# Side-chain replacements in a minibinder against enoyl-CoA hydratase

The target is enoyl-CoA hydratase from Hyphomicrobiales: MVVEVDRQGAVGIVTLNLPEARNALSREMIRALAAALDELERDAAIAAIVLSGREVFCAGADIAEMRGIDLATVLAEDFSGCCDRLATCAKPLIAAVEGYAIGGGCELIEMCDLVIAGIGAKFGHPEIAFGTLSGGGGTQRLARAVGRARAMDLILTGRLISAIEAERIGLISRVVEDGEAHQAAREAAKLIAAHPVRAVRFAKQAVDRAVSAGLADGLALERRLFHLSFATGELPPRLDRFLTRRSPRR

The starting minibinder is: MSEAEKVLMAARAMDDPAVSELVDMAIEILRVAKTPQDIEYFNQLYEVLVAQYLKTKAREARQ

The predicted pose of the binder on its target:
């Protein structure tokens, strides 16, 4: 199966599993990835999702599939070469990157909430060299993450950058030793999964609004979500637990 | 009708809903929201939720 789904407690694990093709984003891979996210989002026991790839993360679009596509096909299917389903995932989504996250693979991590990469990992948007551009939101999400100047350097040159540079400019969250990204991502997901589910969802939705709305609109939404967090029933038990630890009465 | 508006209408049609149900619907509206109008539907659901919360607290205080 081109996508594998596994579970470790409240953490869902999605693995891109076509290493001989470096996990290229064919239509089949895109559909299978979307179906995996649908499955884990329906599972009430799952609070956070890790996205990884066998051997490497994702080296981009399926070039053979792209050779068969013209404007008529692209328009009829609204083909993007990317799995837009990630952008609508309500559960926290953590990417674990070893090897490459390139082109459509870089677009995948740009839709994730956290990105943890091995120090040898490479990132970029080399689509310009093929005469095209990032069709799955890369020009927009990259620029918002790293600023216009850095985004132009990556998009127009097509150059690949190291994990260290990616972290420095804000494209990814953390760098770890090679081979440790999967475990570090599972540990981050486990920590997120230990927090109150609705507070986590509210916090993610509030941060996501910052990239799509002006400050005033974002602050208004944040305030309402803050108010609603007092209606979830999650807050009083957590406060009581904290106060008991700080004030031992025995 | 947008998906966000459908959620709001479903919430308004409920008879004496649990606050927890309205919280889950508020999460869903934002998940499916695409336009500024969809955020206004969230704002309206927020008012429904607050009103129901206060109604529930008042009922509990009398018991």
């Amino acid at each position: 199966m081109v996508v594998e789904v596994d579970r470790q407690g409240a953490v869902g694990i999605v693995t891109l599993n076509l290493p001989e093709a470096r996990n290229a984003l064919s239509r089949e891979m895109i559909r299978a990835l979307a179906a995996a996210l649908d499955e884990l989002e329906r599972d009430a026991a799952i609070a956070a999702i890790v996205l990884s790839g066998r051997e490497v993360f994702c080296a981009g679009a399926d070039i053979a599939e792209m050779r068969g596509i013209d404007l008529a096909t692209v328009l009829a299917e609204d083909f993007s070469g990317c799995c837009d389903r990630l952008a609508t995932c309500a559960k926290p989504l953590i990417a674990a990157v070893e090897g490459y996250a390139i082109g459509g693979g870089c677009e995948l991590i740009e839709m994730c909430d956290l990105v943890i990469a091995g120090i040898g990992a490479k990132f970029g948007h080399p689509e310009i060299a093929f005469g095209t551009l990032s069709g799955g939101g890369g020009t927009q999400r990259l620029a918002r993450a790293v600023g216009r100047a850095r985004a132009m350097d990556l998009i127009l040159t097509g150059r690949l950058i190291s994990a260290i540079e990616a972290e420095r400019i804000g494209l990814i969250s953390r760098v770890v030793e090679d081979g440790e990204a999967h475990q570090a991502a599972r540990e981050a997901a486990k920590l997120i999964a230990a927090h109150p589910v609705r507070a986590v969802r509210f916090a993610k939705q509030a941060v996501d609004r910052a990239v799509s709305a002006g400050l005033a609109d974002g602050l208004a939404l944040e305030r309402r979500l803050f108010h609603l967090s007092f209606a979830t029933g999650e807050l009083p038990p957590r406060l009581d637990r904290f106060l008991t630890r700080r004030s031992p009465r025995r | 009708m947008s998906e966000a508006e459908k959620v709001l209408m479903a919430a308004r049609a409920m008879d004496d809903p649990a606050v927890s149900e309205l919280v889950d619907m508020a999460i869903e509206i934002l998940r499916v929201a695409k336009t500024p109008q969809d955020i206004e539907y969230f704002n309206q659901l927020y008012e429904v939720l607050v009103a129901q919360y206060l109604k529930t607290k008042a009922r509990e205080a009398r018991q």

All structures and binding effects described here are model predictions, so experiments might show something different.

1. The S20L variant, set against the starting design, is predicted to be a stronger binder of the target. The starting design cannot be placed on the target with confidence, so there are no reliable contacts to describe for Ser20, in the binder's second helix. Leu20 rests against the target's Arg198 and Thr232. Arginine has a stretch of hydrocarbon below its charged tip, and leucine plausibly gains a hold there that the short serine cannot. This variant becomes the running best.

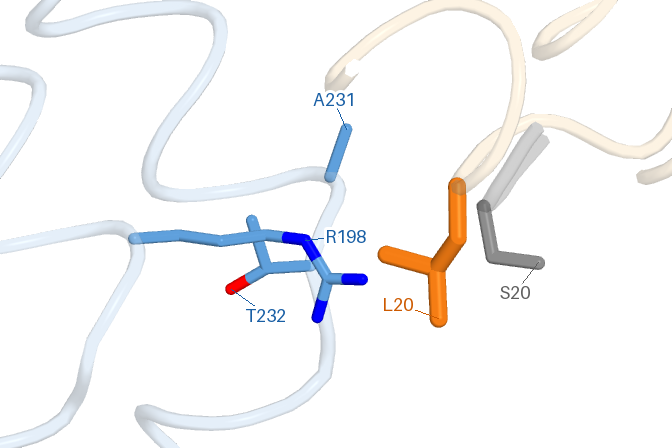
S20L is shown with the old side chain in gray, the new one in orange, and the target's Arg198, Ala231 and Thr232 in blue. These views use one predicted model apiece and draw its polar contacts as dashes; the description keeps to bonds found in a majority of the models.

2. Given L49I, the model expects improved binding. Position 49, in the binder's third helix, lies against the target's Leu228 both before and after the replacement. The new contact appears one helical turn away, where the binder's Tyr46 now presses on the target's His227. Isoleucine is the same size as leucine but branches closer to the backbone, and that change of shape may let the neighboring ring settle more snugly. L49I is carried forward.

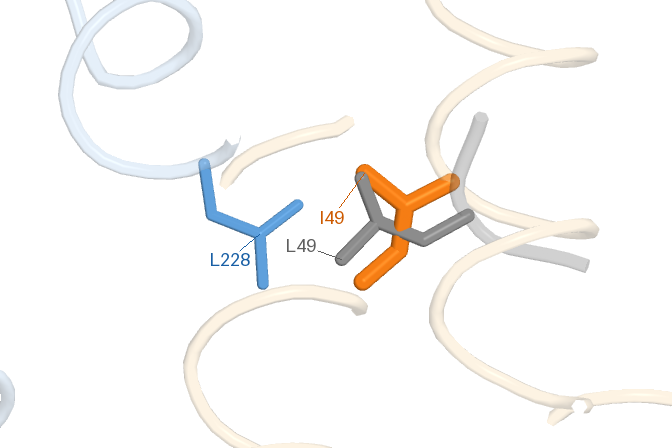
L49I is shown beside the target's Leu228.

3. With D24L, R31M and F42Y together, the predicted affinity of the binder for the target falls sharply. In the running best, Asp24 of the second helix forms a salt bridge with the target's Arg198, while Arg31 of the same helix hydrogen-bonds to the target's backbone at Thr88 and touches its Ala90. The binder's Phe42, in the third helix, nestles among the target's Leu221, Arg224, Leu225 and Leu228. The variant has no dependable bound arrangement. It removes two charges and adds a hydroxyl in largely nonpolar surroundings, and any of these changes could be responsible. None is kept.

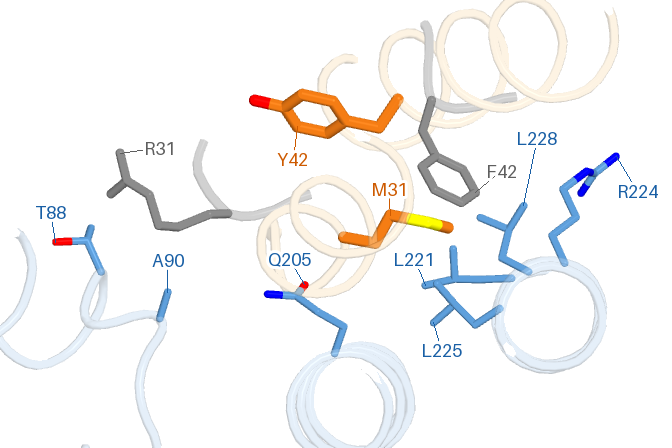
F42Y and R31M are shown with the variant laid onto the earlier design's pose, near the target's Thr88, Ala90, Leu221, Arg224, Leu225 and Leu228.

4. If I39Y is introduced into the binder, binding to the target is expected to improve. Both the old isoleucine and the new tyrosine, in the third helix, lean on the target's Arg209. Since the partner is the same, the contacts alone do not explain the gain. One possibility is that a flat aromatic ring offers arginine a broader surface than a branched aliphatic chain does. Tyr39 joins Leu20 and Ile49 in the running best.

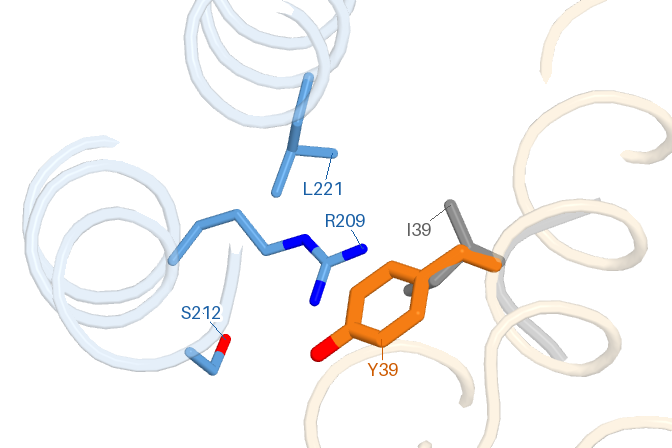
I39Y is shown with the target's Arg209, Ser212 and Leu221.

5. When R59K is introduced into the running best, predicted binding is left essentially unchanged. Position 59 lies near the end of the binder's third helix, and neither arginine nor lysine makes lasting contact with the target from there. Exchanging one positive side chain for another away from the interface presumably changes little that the target can sense. The running best keeps Arg59.

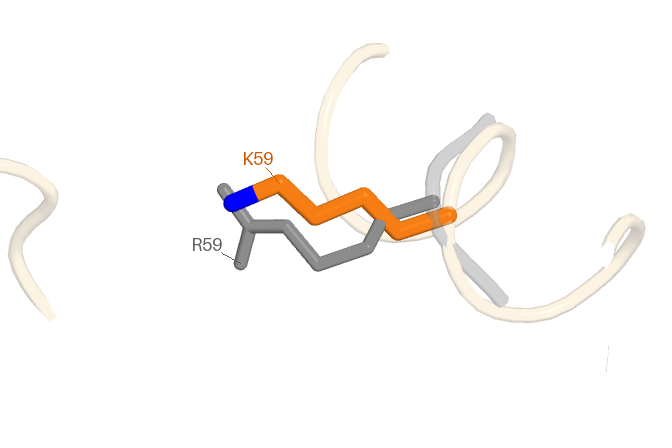
R59K is shown with no target residue close enough to be drawn.

6. The variant carrying D24L, I27V and F42I, set against the running best, is predicted to be a much weaker binder. Before this step, Ile27 in the binder's second helix sits against the target's Arg201 and Phe202. Afterward, the model finds no convincing way to seat the binder. Leucine at position 24 cannot form the salt bridge to the target's Arg198, valine shortens the side chain at 27, and isoleucine removes the ring at 42. Their separate costs cannot be read from this step, and all are set aside.

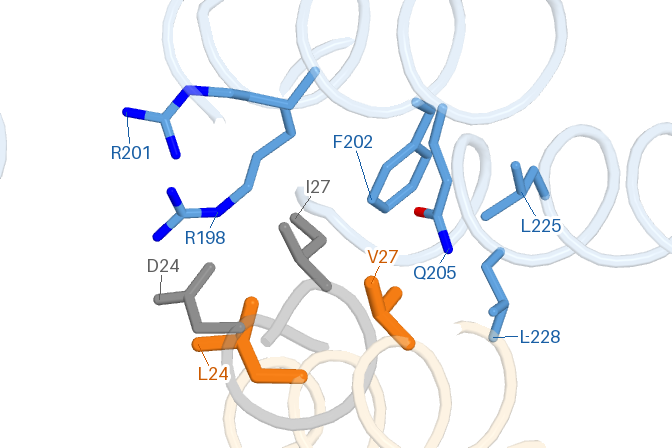
I27V and D24L are shown with the target's Arg198, Arg201, Phe202, Gln205, Leu225 and Leu228.

7. Given F42V, the model expects greatly diminished binding. This step isolates the binder's position 42, where phenylalanine touches the target's Leu221, Arg224, Leu225 and Leu228. With valine there, the placement of the whole binder becomes uncertain. Valine is nonpolar but much smaller, so it probably cannot span a patch that extends over successive turns of a target helix. Phe42 stays.

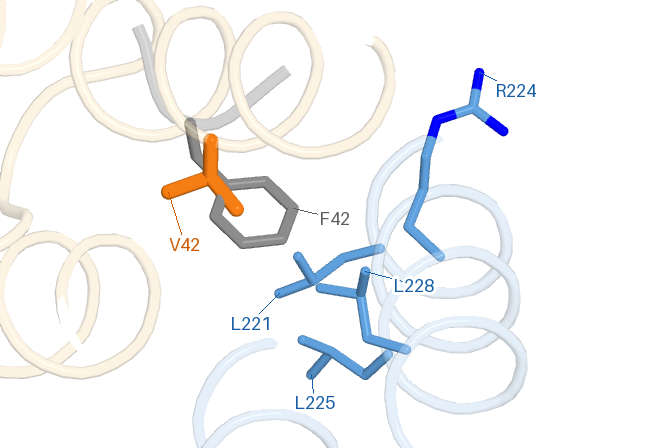
F42V is shown with the target's Leu221, Arg224, Leu225 and Leu228.

8. With I27L, F42A and Y46W, the computed affinity drops steeply. In the running best, Tyr46 lies against the target's Arg224, His227 and Leu228 and also hydrogen-bonds to that histidine. The variant gives no trustworthy complex to compare. Because valine alone at binder position 42 is so costly, the still smaller alanine could account for the loss. That leaves open whether the binder would tolerate Leu27 or Trp46 on its own. The running best is unchanged.

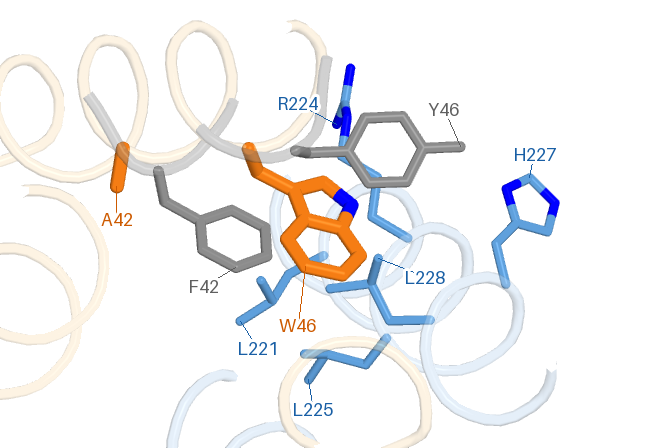
F42A and Y46W are shown with the variant laid onto the earlier design's pose, beside the target's Leu221, Arg224, Leu225, His227 and Leu228.

9. If L30D is introduced into the binder, binding is predicted to weaken greatly. Leu30, in the second helix, fits against the target's Gln205, Leu221 and Leu225. Aspartate still touches Gln205 and gains a hydrogen bond to it, but loses contact with the target's leucines. The new bond seems to be poor compensation for giving up nonpolar packing and placing a charge beside a hydrophobic surface. Leu30 is retained.

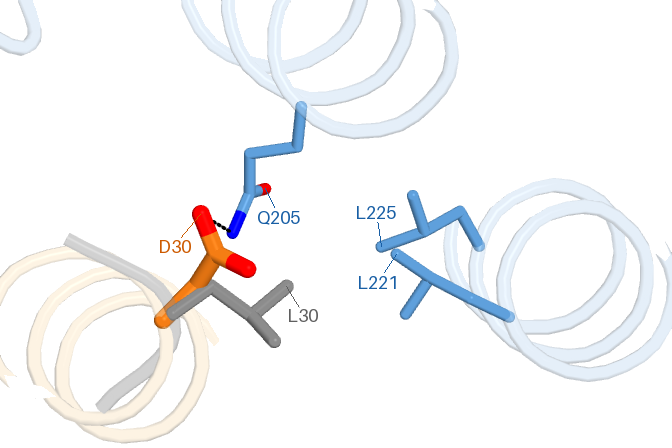
L30D is shown with the target's Gln205, Leu221 and Leu225.

10. When L20S, Y39N and Y53R are introduced into the running best, modeled binding is severely weakened. The replacements remove the leucine that meets the target's Arg198 and Thr232, the ring on its Arg209, and the third-helix tyrosine that covers its Ala231. No reliable binding geometry remains. The return to Ser20 undoes step 1 and probably contributes, though the share of each replacement is unknown. The variant is dropped.

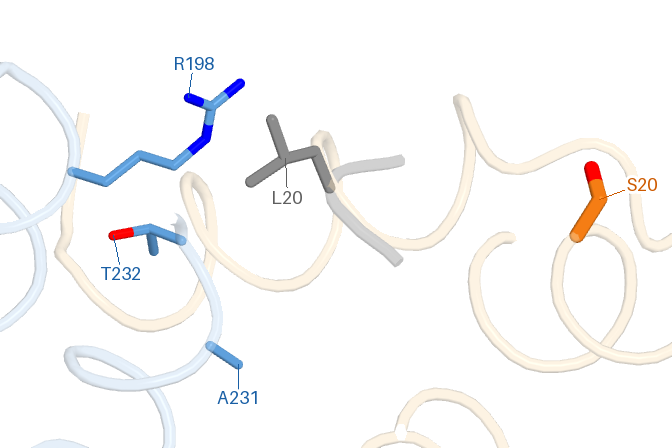
L20S is shown with the variant laid onto the earlier design's pose, near the target's Arg198, Ala231 and Thr232.

11. The F42L variant, set against the running best, is a far weaker binder in the prediction. Leucine is closer to phenylalanine in size than valine is, yet the model again cannot settle on a position for the binder. Hydrophobic character alone therefore appears insufficient for the patch formed by the target's Leu221, Arg224, Leu225 and Leu228. The reach and flat face of the ring are probably what matter, and Phe42 remains in place.

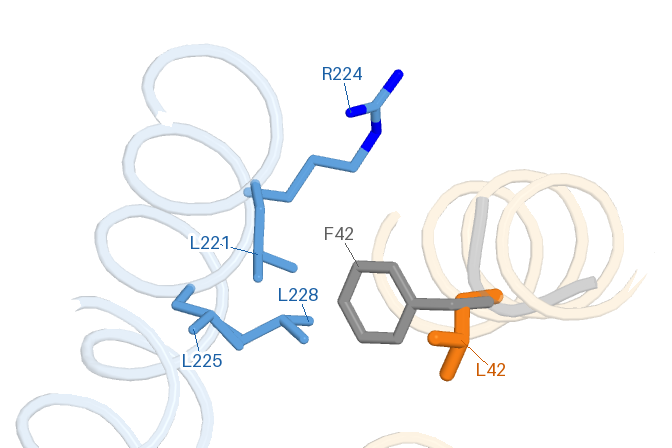
F42L is shown among the target's Leu221, Arg224, Leu225 and Leu228.

12. Given D24N, the model expects diminished binding. The binder's Asp24 makes a salt bridge with the target's Arg198, whereas Asn24 makes a hydrogen bond to the same residue. Aspartate and asparagine have nearly the same shape, so this comparison suggests that the negative charge itself is valuable. It also suggests that D24L contributes to the losses in steps 3 and 6. Asp24 is kept.

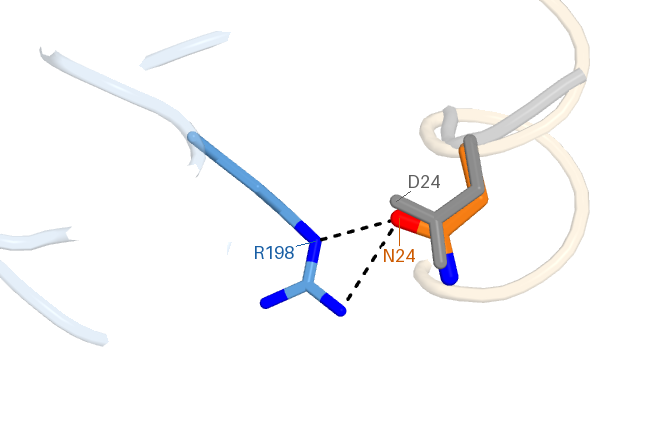
D24N is shown beside the target's Arg198.

13. With N43D, the predicted affinity stays about where it was. Asn43, in the binder's third helix, rests on the target's Arg224, and aspartate preserves that contact while adding a salt bridge. The contacts do not explain why this brings no benefit. A charged group must shed some water to form an ion pair, and here that cost may cancel the attraction. The running best continues with Asn43.

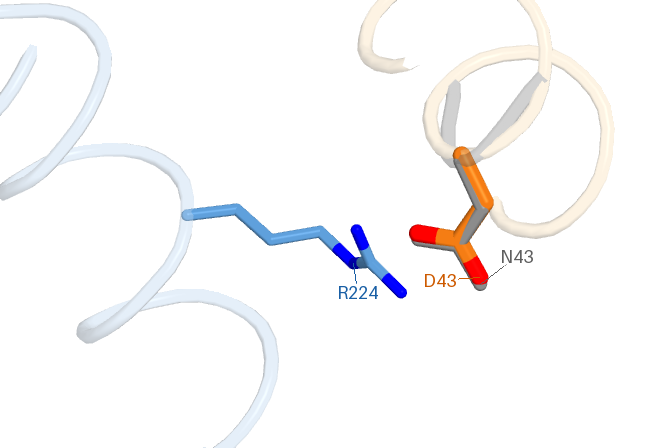
N43D is shown beside the target's Arg224.

14. If F42Q is introduced into the binder, binding is expected to become much weaker. Glutamine hydrogen-bonds to the target's Arg224 but gives up the ring's packing against that residue and against Leu221, Leu225 and Leu228. Elsewhere, the binder's Ile27 gains a backbone hydrogen bond to the target's Gln205, and the binder's Arg31 is no longer close to the like charge of the target's Arg85. These changes sound helpful, but they apparently fall well short of replacing the aromatic packing. F42Q is not carried forward.

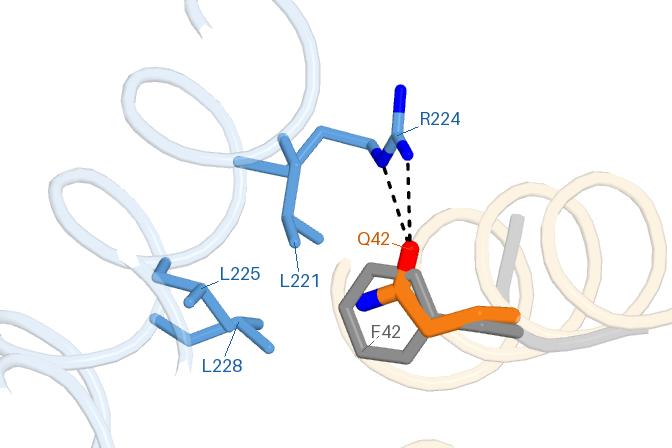
F42Q is shown with the target's Leu221, Arg224, Leu225 and Leu228.

15. When L20F is introduced into the running best, predicted binding is weakened. The binder's Leu20 touches both Arg198 and Thr232 of the target, while phenylalanine keeps only the arginine contact. The rigid ring may be unable to adopt an angle that meets both, so a larger side chain does not necessarily pack better. The running best keeps Leu20 at this step.

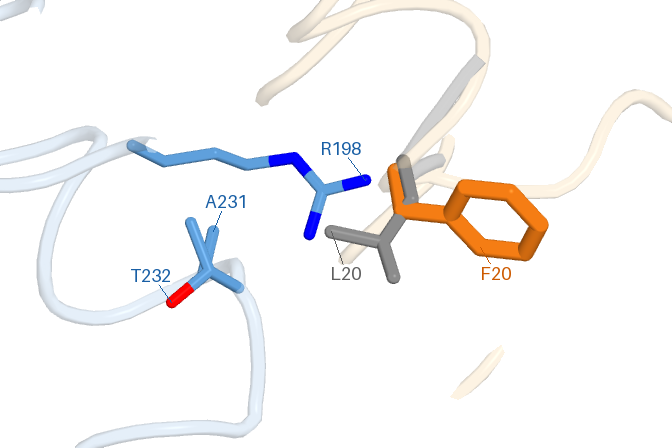
L20F is shown with the target's Arg198, Ala231 and Thr232.

16. The variant carrying L20D, V23L and I27E, set against the running best, is predicted to be a stronger binder. All three positions lie along one face of the binder's second helix. Asp20 trades leucine's packing on the target's Arg198 and Thr232 for a salt bridge and a backbone hydrogen bond to Arg198. Where Val23 touches the target's Phe202, Leu23 instead meets its Arg198 and Leu228 and makes a backbone hydrogen bond to that arginine. Glu27 preserves isoleucine's packing against the target's Arg201 and Phe202 and adds salt bridges to Arg198 and Arg201. Together they plausibly match the positive charge of this region while retaining nonpolar contact, although no single replacement can be given the credit. All three are carried forward.

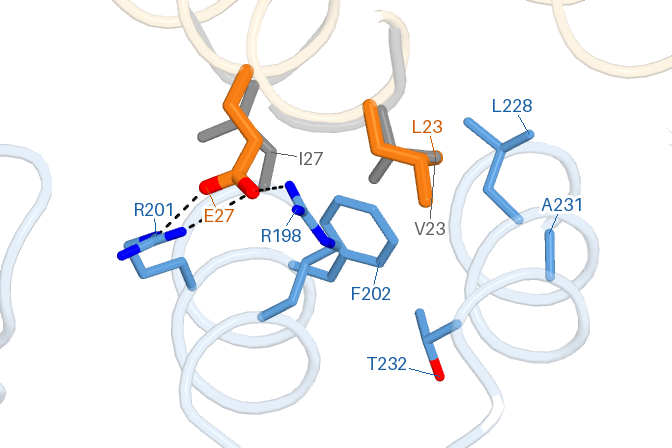
I27E and V23L are shown with the target's Arg198, Arg201, Phe202, Leu228, Ala231 and Thr232.

The best design overall is the variant from step 16, which differs from the start by S20D, V23L, I27E, I39Y and L49I. It is predicted to bind far better than the starting design, and its interface is modeled with confidence.

Its sequence is: MSEAEKVLMAARAMDDPAVDELLDMAEEILRVAKTPQDYEYFNQLYEVIVAQYLKTKAREARQ

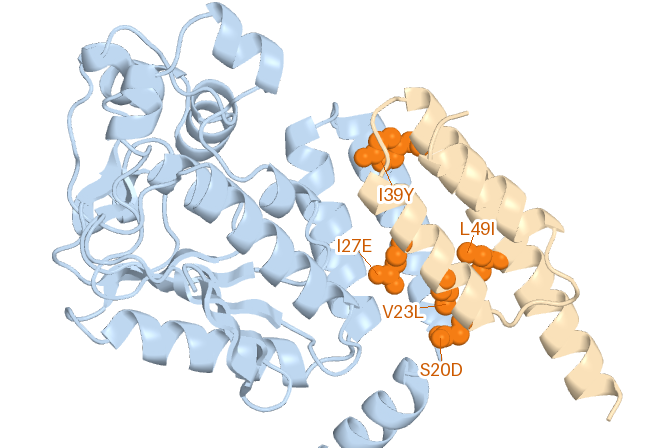
The whole final complex is shown with the target in pale blue, the binder in pale orange, and the side chains that differ from the start as orange spheres.

For this target, the predictions favor a binder that covers the hydrophobic patch of Leu221, Leu225 and Leu228 with well-fitting nonpolar side chains. On the binder, that means phenylalanine at position 42, leucine at 30, and isoleucine in preference to leucine at 49. Binder tyrosines surround this core, with Tyr39 on the target's Arg209, Tyr46 on its Arg224, His227 and Leu228, and Tyr53 on its Ala231. Of these, only Tyr39 is supported by a single replacement.

Opposite the target's Arg198 and Arg201, the predictions favor acidic side chains. The binder's Asp24 is preferred to its neutral counterpart, and Asp20 and Glu27 are favored as a group with Leu23. Without that group, leucine at binder position 20 does better than serine or phenylalanine.

The predictions argue against smaller aliphatic or polar side chains at binder position 42, and against aspartate at 30, even when a hydrogen bond is gained. They show no clear benefit from an extra salt bridge at position 43 or from a conservative exchange at 59, away from the interface. Added charge appears most useful where it meets the target's Arg198 and Arg201 and leaves the hydrophobic core of the interface intact.